Mutating a nanobody against an RNase H type-1 domain-containing protein

The target, an RNase H type-1 domain-containing protein: MQDSVNIYTDGSSSYNKGKVGSGAVLVSKEGNIIAEISKSVDKPGLIKYNNVAGEILACCYGIEEAIKLGYNQAIVYIDYIGLIHWYEGTWSARNILSKTYINMIREYQKVIDINFVKVKSHSNDKWNDYADNLAKKSINI

The starting nanobody, numbered sequentially along its chain: QLQLVESGGGLVQAGGSMRLSCAASRNVDFIYSGWHRQAPGKQRELVAKIAEGRINYADSVKGRFTISRDNTKNTVYLQMNSLKVEDTAVYYCAAFSSEEPRLYWGQGTQVTVSS

Computed backbone of the complex, before any changes:
Amino acid sequence: MQDSVNIYTDGSSSYNKGKVGSGAVLVSKEGNIIAEISKSVDKPGLIKYNNVAGEILACCYGIEEAIKLGYNQAIVYIDYIGLIHWYEGTWSARNILSKTYINMIREYQKVIDINFVKVKSHSNDKWNDYADNLAKKSINI
Amino acid sequence: QLQLVESGGGLVQAGGSMRLSCAASRNVDFIYSGWHRQAPGKQRELVAKIAEGRINYADSVKGRFTISRDNTKNTVYLQMNSLKVEDTAVYYCAAFSSEEPRLYWGQGTQVTVSS
Repeated sequence: MQDSVNIYTDGSSSYNKGKVGSGAVLVSKEGNIIAEISKSVDKPGLIKYNNVAGEILACCYGIEEAIKLGYNQAIVYIDYIGLIHWYEGTWSARNILSKTYINMIREYQKVIDINFVKVKSHSNDKWNDYADNLAKKSINI
Repeated sequence: QLQLVESGGGLVQAGGSMRLSCAASRNVDFIYSGWHRQAPGKQRELVAKIAEGRINYADSVKGRFTISRDNTKNTVYLQMNSLKVEDTAVYYCAAFSSEEPRLYWGQGTQVTVSS
């Protein structure tokens, strides 16, 4: 088993359905799919954060899966730059969502090494598109 | 509140064996369980970890230490064989629960290996 795993994350939302979706795919260095996550978020009040809440939870689900599978390092490819800024402390964490995100990442880092990488917006990144589709499927859009 | 309690530490001669136990105070689905140690003047280091699909050991303990889990007792074990003086440390168990995503630590148990 590889020491590290690549995690691609994305979120989705639907006001019509009142749902937020999270999608993540874990990929080996060789490009093989290790795990897929497609989960709707069942927390009332998250819809106001739109797809950002979905991506935060996708990060958490993906990292937890990497921990469960015994990896020593997770390289997390994200779409929303705020996740990096909050992690690095260059943006103030002012709401409960961003504060919760920072606290969860802090806890994960005690058991797995985490590196964040920003995926270019609207790029033709195969794995980012894959995660986007998983997030949409989780809420049927 | 969830607590982890280590037991089994003490004094042992070099070449001897010892088994550490780490019991959880309630039944929780841990996605990670591990043993760490901290020798005097050194940083805490991973010794062994067990996750659903993998067991990993630090190079310094491979072939001598075995981690295992008994889910019916909510307990994780560290069997330590062929002990060396350099294994002397406080041993801490750690576990991660997805129910409340956070790392839990035990209070630590002293292992002292005499020459």

All structures and binding effects here were computed rather than measured.

1. Swapped into the starting nanobody, our first template, I31D+L103T severely impaired predicted binding. I31 in CDR1 had rested against the target's helical E64, I67 and K68, while L103 in CDR3 met target K110 and V111 and made a backbone hydrogen bond to E107. The variant had no reliable placement. Both mutations removed nonpolar surface, and aspartate may also have been repelled by target E64.

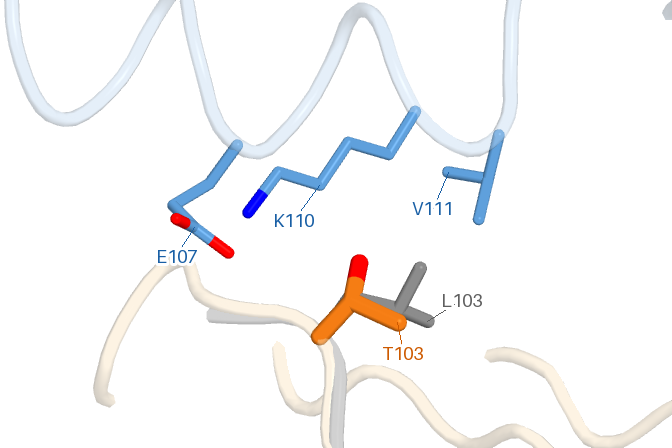
L103T overlaid on the template's pose, with the old side chain gray, the new one orange and target E107, K110 and V111 blue. Only one of the repeated predictions is pictured each time, with dashes for its possible hydrogen bonds; the description keeps to bonds found in a majority of the models.

2. As far as predicted binding went, F96R was very detrimental. This CDR3 ring had lain against target E107 and Y108, and without it no convincing complex emerged. Despite the nearby glutamate, the site apparently preferred an aromatic face to a positive charge.

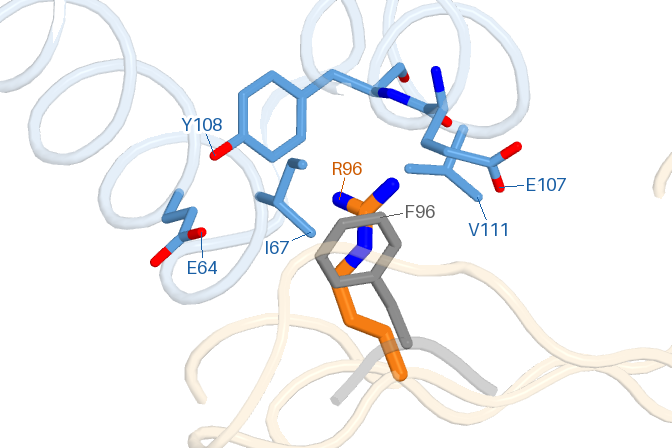
F96R on the template's pose, near target E107, Y108 and V111.

3. Consider R54W, which hurt predicted binding. R54 in CDR2 had contacted target M1, L69, G70 and Y71 and hydrogen-bonded to the backbone of Q2 and L69. Tryptophan left the pose uncertain, perhaps because its rigid ring lacks arginine's flexible reach and array of donors.

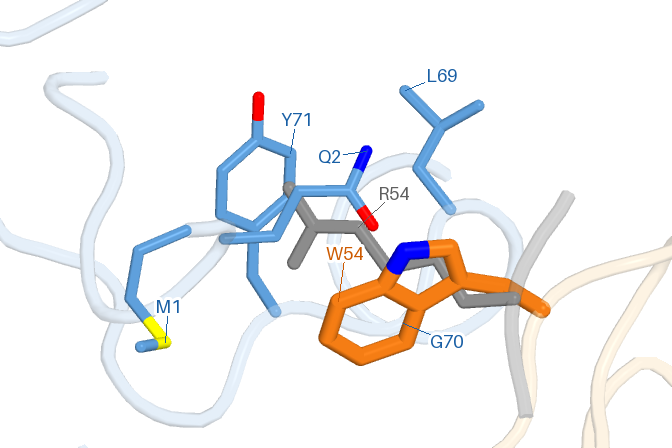
R54W beside target M1, Q2, L69, G70 and Y71.

4. Introduced into the template, A51F sharply weakened modelled binding. The CDR2 alanine had sat against target K68, probably with too little room for a ring, and the variant could not be placed with confidence.

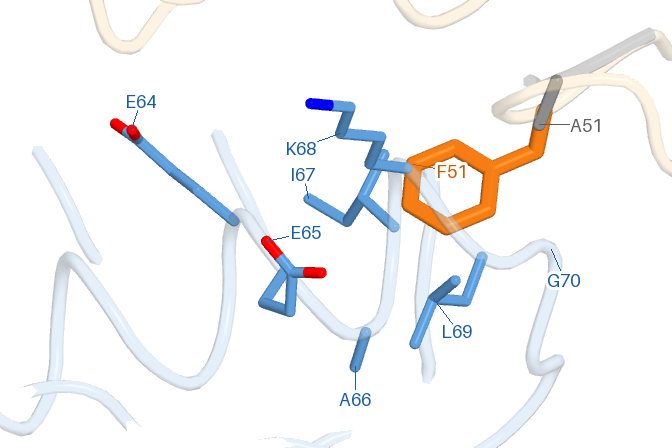
A51F on the template's pose, along target E64 through G70.

5. For predicted binding, P101V was highly beneficial. The CDR3 proline had touched only M104 on the target, whereas valine also reached Y108, plausibly covering this hydrophobic helix face better. In CDR2, G53 gained a backbone hydrogen bond with target K68 and R54 a salt bridge with target D3, while E52 lost its salt bridge to K68. This variant became the template.

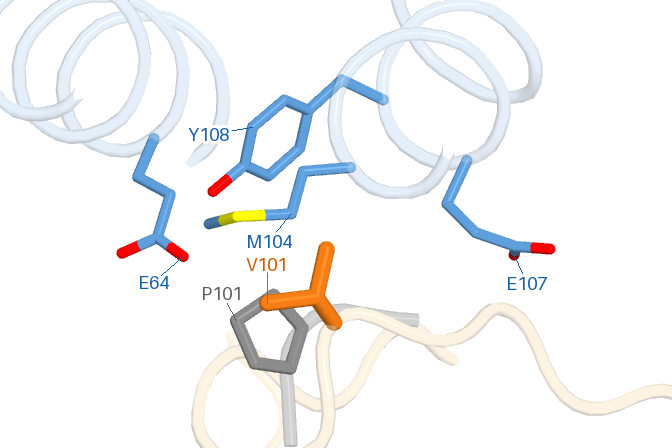
P101V beside target M104, E107 and Y108.

6. Take F30I+N56D, which helped predicted binding. Position 30 in CDR1 made no lasting target contact with either side chain, position 56 in CDR2 still only grazed target G70 and N72, and the nanobody's G53 lost its backbone bond. The contacts did not explain the gain. Both mutations were carried forward.

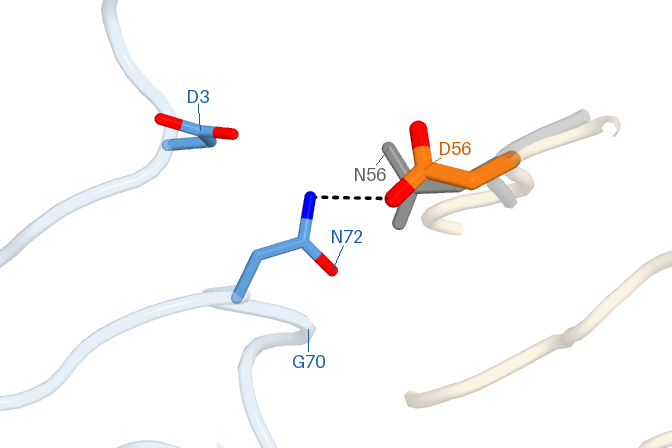
N56D near target D3, G70 and N72.

7. Placed in the template, I31Q+A51E+E52T greatly impaired computed binding. Nanobody I31 and E52 had leaned on target K68, with A51 just brushing that helix, and no dependable pose remained. Lost hydrophobic contact at 31 or crowding at 51 could have been responsible, but the effects were not separated.

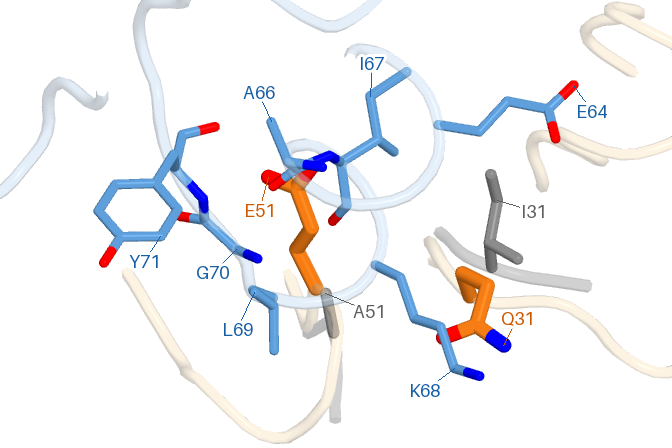
I31Q+A51E on the template's pose, near target E64, I67 and K68.

8. In terms of predicted binding, E52G was about neutral. The glutamate had rested on target K68; glycine made a backbone-to-backbone hydrogen bond with it, and nanobody S98 gained contact with target E64. The side chain at 52 therefore seemed dispensable. The template kept E52.

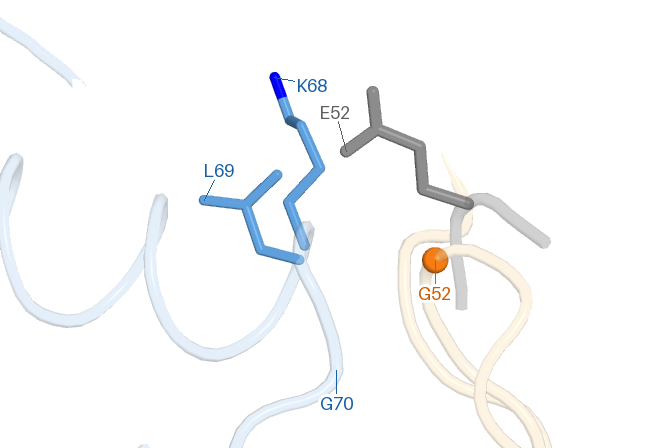
E52G beside target K68, L69 and G70.

9. Next came D56N+R102K, which left predicted binding essentially unchanged. Position 56 still skimmed target G70 and N72, and now D3, while either basic residue at 102 in CDR3 scarcely reached target E107. Such marginal contacts presumably tolerated conservative swaps. The variant was not adopted.

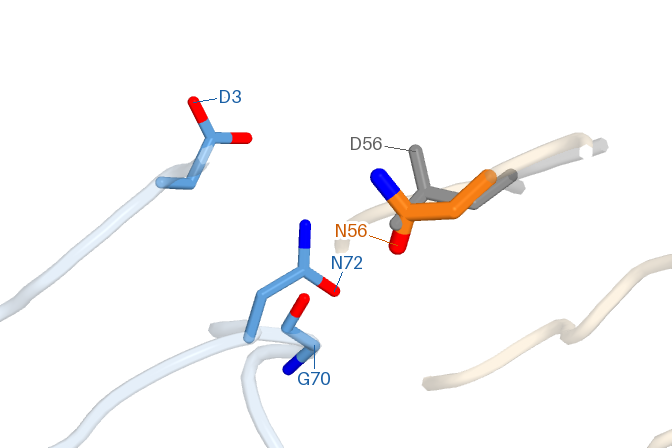
D56N near target D3, G70 and N72.

10. Swapped into the template, K49Y+F96G strongly reduced predicted binding. K49 in CDR2 had hydrogen-bonded to N72 in a target loop, and F96 had covered target E107, Y108 and V111. No trustworthy pose was found. Glycine probably left a hollow, and tyrosine may have fitted poorly in the slender lysine's place.

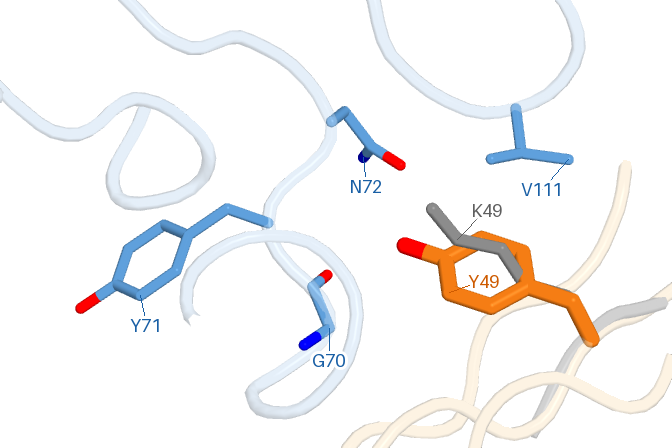
K49Y on the template's pose, near target G70, Y71 and N72.

11. As for modelled binding, Y32I+K49T was very detrimental. Y32 in CDR1 had contacted target V111 and K49 had bonded to target N72, but the variant's placement was unresolved. The shorter, branched replacements may have fallen short of those partners.

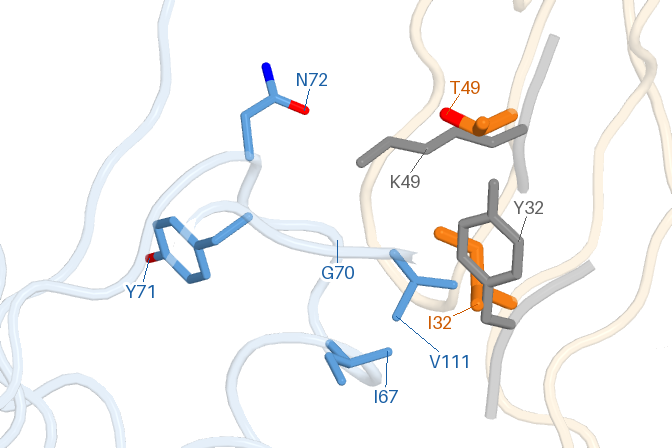
Y32I+K49T beside target I67, N72 and V111.

12. Consider L103W, which hurt predicted binding badly. Leucine had fitted against target K110 and V111, whereas tryptophan gave no credible complex. Hydrophobicity alone seemed insufficient: the bulky ring may have disrupted that fit and the backbone bond to target E107.

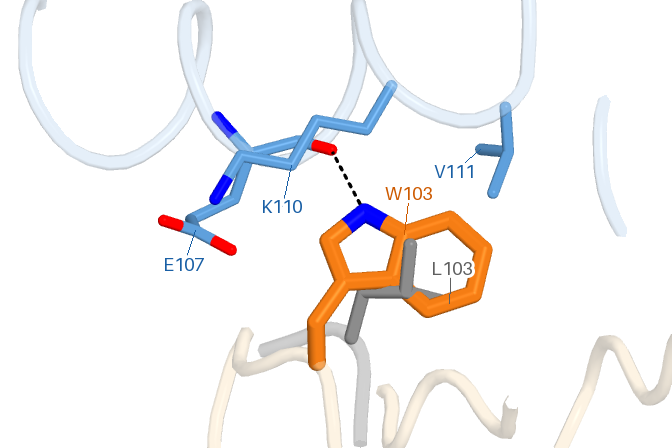
L103W beside target E107, K110 and V111.

13. Introduced into the template, Y32W+G53F+R102K boosted predicted binding. W32 kept tyrosine's contact with target V111 and added I67. F53 lay against target L69, where glycine had made no steady contact, and K102 remained peripheral. Nanobody K49 and R54 gained hydrogen bonds to the target backbone at G70 and M1, respectively. Broader hydrophobic coverage was a likely cause, although no mutation was tested alone. This became the template.

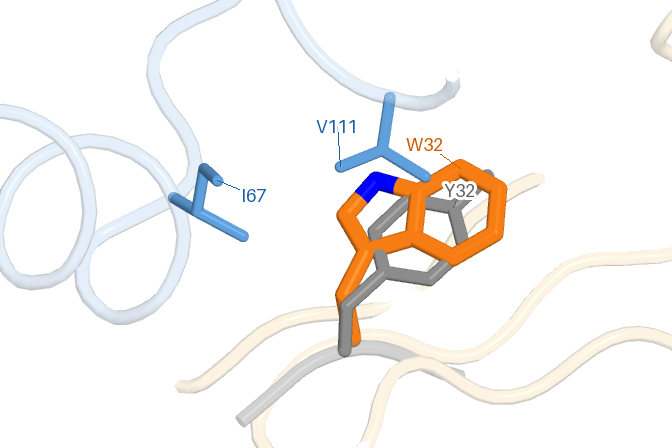
Y32W beside target I67 and V111.

14. For computed binding, R54L was highly detrimental. Arginine had contacted target M1 and G70, bonded to the backbone of M1 and Q2, and formed a salt bridge with D3. Leucine offers neither charge nor side-chain donors, which probably explained why no reliable pose survived.

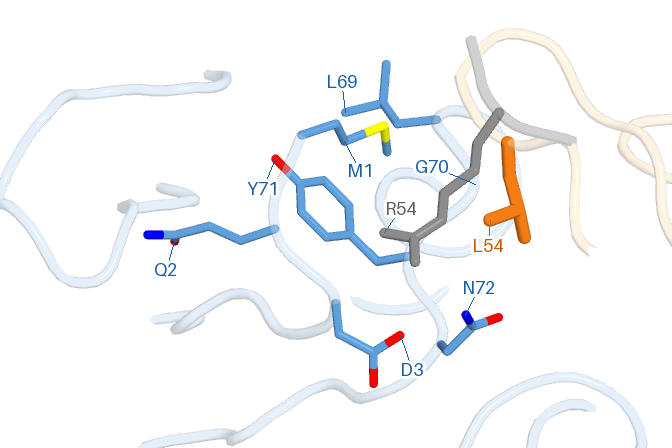
R54L on the template's pose, near target M1, Q2, D3 and G70.

15. Take R54Y+L103V, which greatly hurt predicted binding. The nanobody could no longer be placed convincingly. Tyrosine presumably could not reproduce arginine's polar network at the target's N-terminus, and valine may have been too short to replace leucine against target K110 and V111.

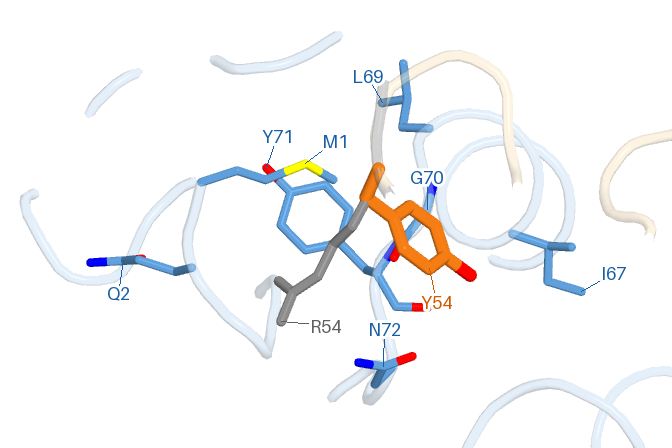
R54Y on the template's pose, near target M1, Q2 and G70.

16. Placed in the template, D29G+W32R impaired modelled binding. Position 29 in CDR1 had no steady target contact before or after. R32 touched target I67 and G70 and hydrogen-bonded to the backbone of I67, Y71 and V111, but gave up tryptophan's packing against V111. Nanobody E52 regained its salt bridge, while K49 and D56 lost hydrogen bonds to target G70 and N72, respectively. The new polar contacts may not have repaid those losses and the cost of burying a charge.

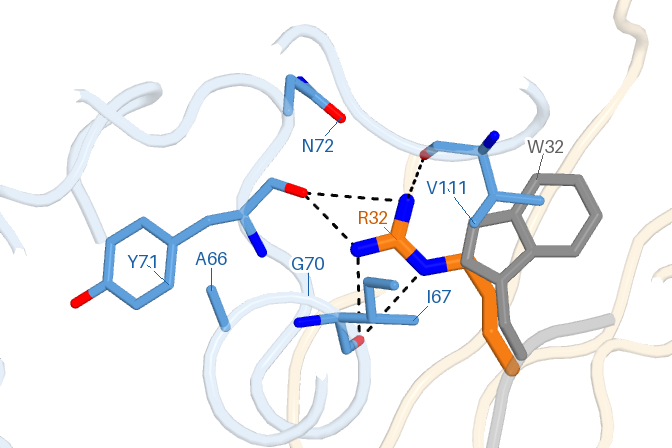
W32R among target I67, G70, Y71 and V111.

17. As far as predicted binding went, F96D+S98Y was very detrimental. F96 had spanned target E107, Y108 and V111, while S98, also in CDR3, only grazed target E64. The variant had no dependable pose. Trading a ring for an acid beside target E107 was a plausible cause, though the tyrosine's bulk could have contributed.

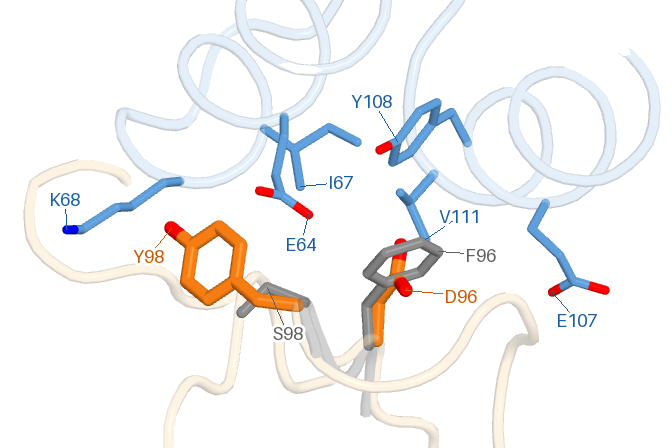
F96D+S98Y on the template's pose, near target E64, E107, Y108 and V111.

18. Next came I31Q+V101I, which hurt predicted binding severely. Q31 retained contact with target K68 but lost E64 and I67, whereas I101 met target M104 and Y108 as valine had. Nanobody E52 gained a salt bridge to target K68, and F96 a contact with target I67, without compensating. The losses pointed to position 31, although a poorer fit at 101 could not be excluded.

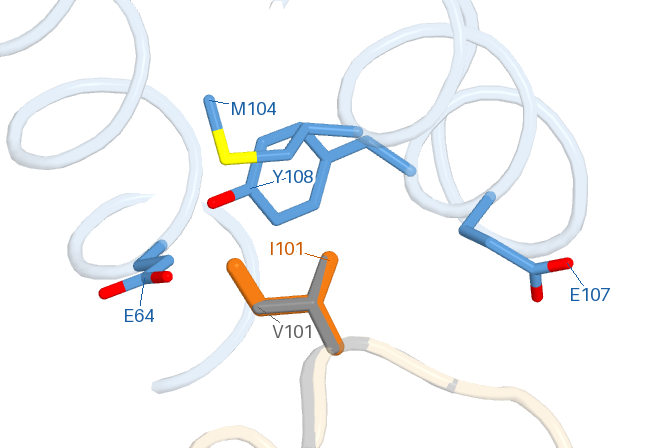
V101I beside target M104, E107 and Y108.

The best design was variant 13, which carried F30I+Y32W+G53F+N56D+P101V+R102K relative to the start. Its interface was modelled with confidence, and it was predicted to bind far better than the starting nanobody.

Its sequence: QLQLVESGGGLVQAGGSMRLSCAASRNVDIIWSGWHRQAPGKQRELVAKIAEFRIDYADSVKGRFTISRDNTKNTVYLQMNSLKVEDTAVYYCAAFSSEEVKLYWGQGTQVTVSS

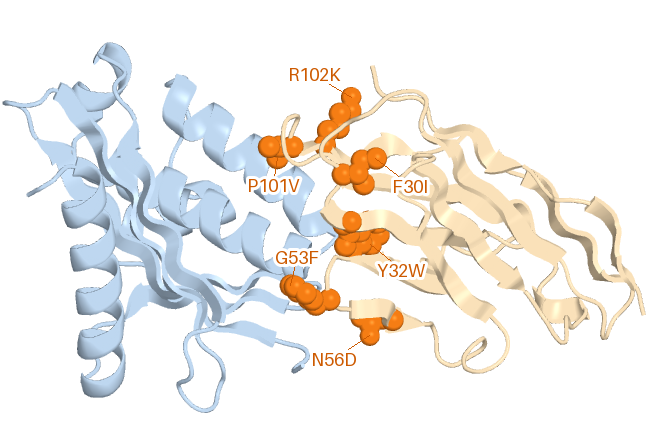
The final complex, with the target pale blue, the nanobody pale orange and the mutated side chains as orange spheres.

The predictions favored a binder that covered the target's helical surface around I67, M104, Y108 and V111 with well-fitted hydrophobic side chains: isoleucine at 31, aromatic rings at 32 and 96, valine at 101 and leucine at 103. Valine at 101 was the only gain traced to a single mutation, while W32, and F53 against target L69, arrived as part of a group. At the target's loops, the predictions favored long, basic hydrogen-bond donors, with nanobody K49 reaching G70 and N72, and R54 engaging M1, Q2 and D3.

Nanobody positions 52, 56 and 102 appeared more forgiving. The changes to avoid were bulky rings at 51 or 103 and the loss of R54 or F96. Polar residues at 31, isoleucine or arginine at 32, replacement of K49 and shorter side chains at 103 were also disfavored, though each was tried only alongside other mutations.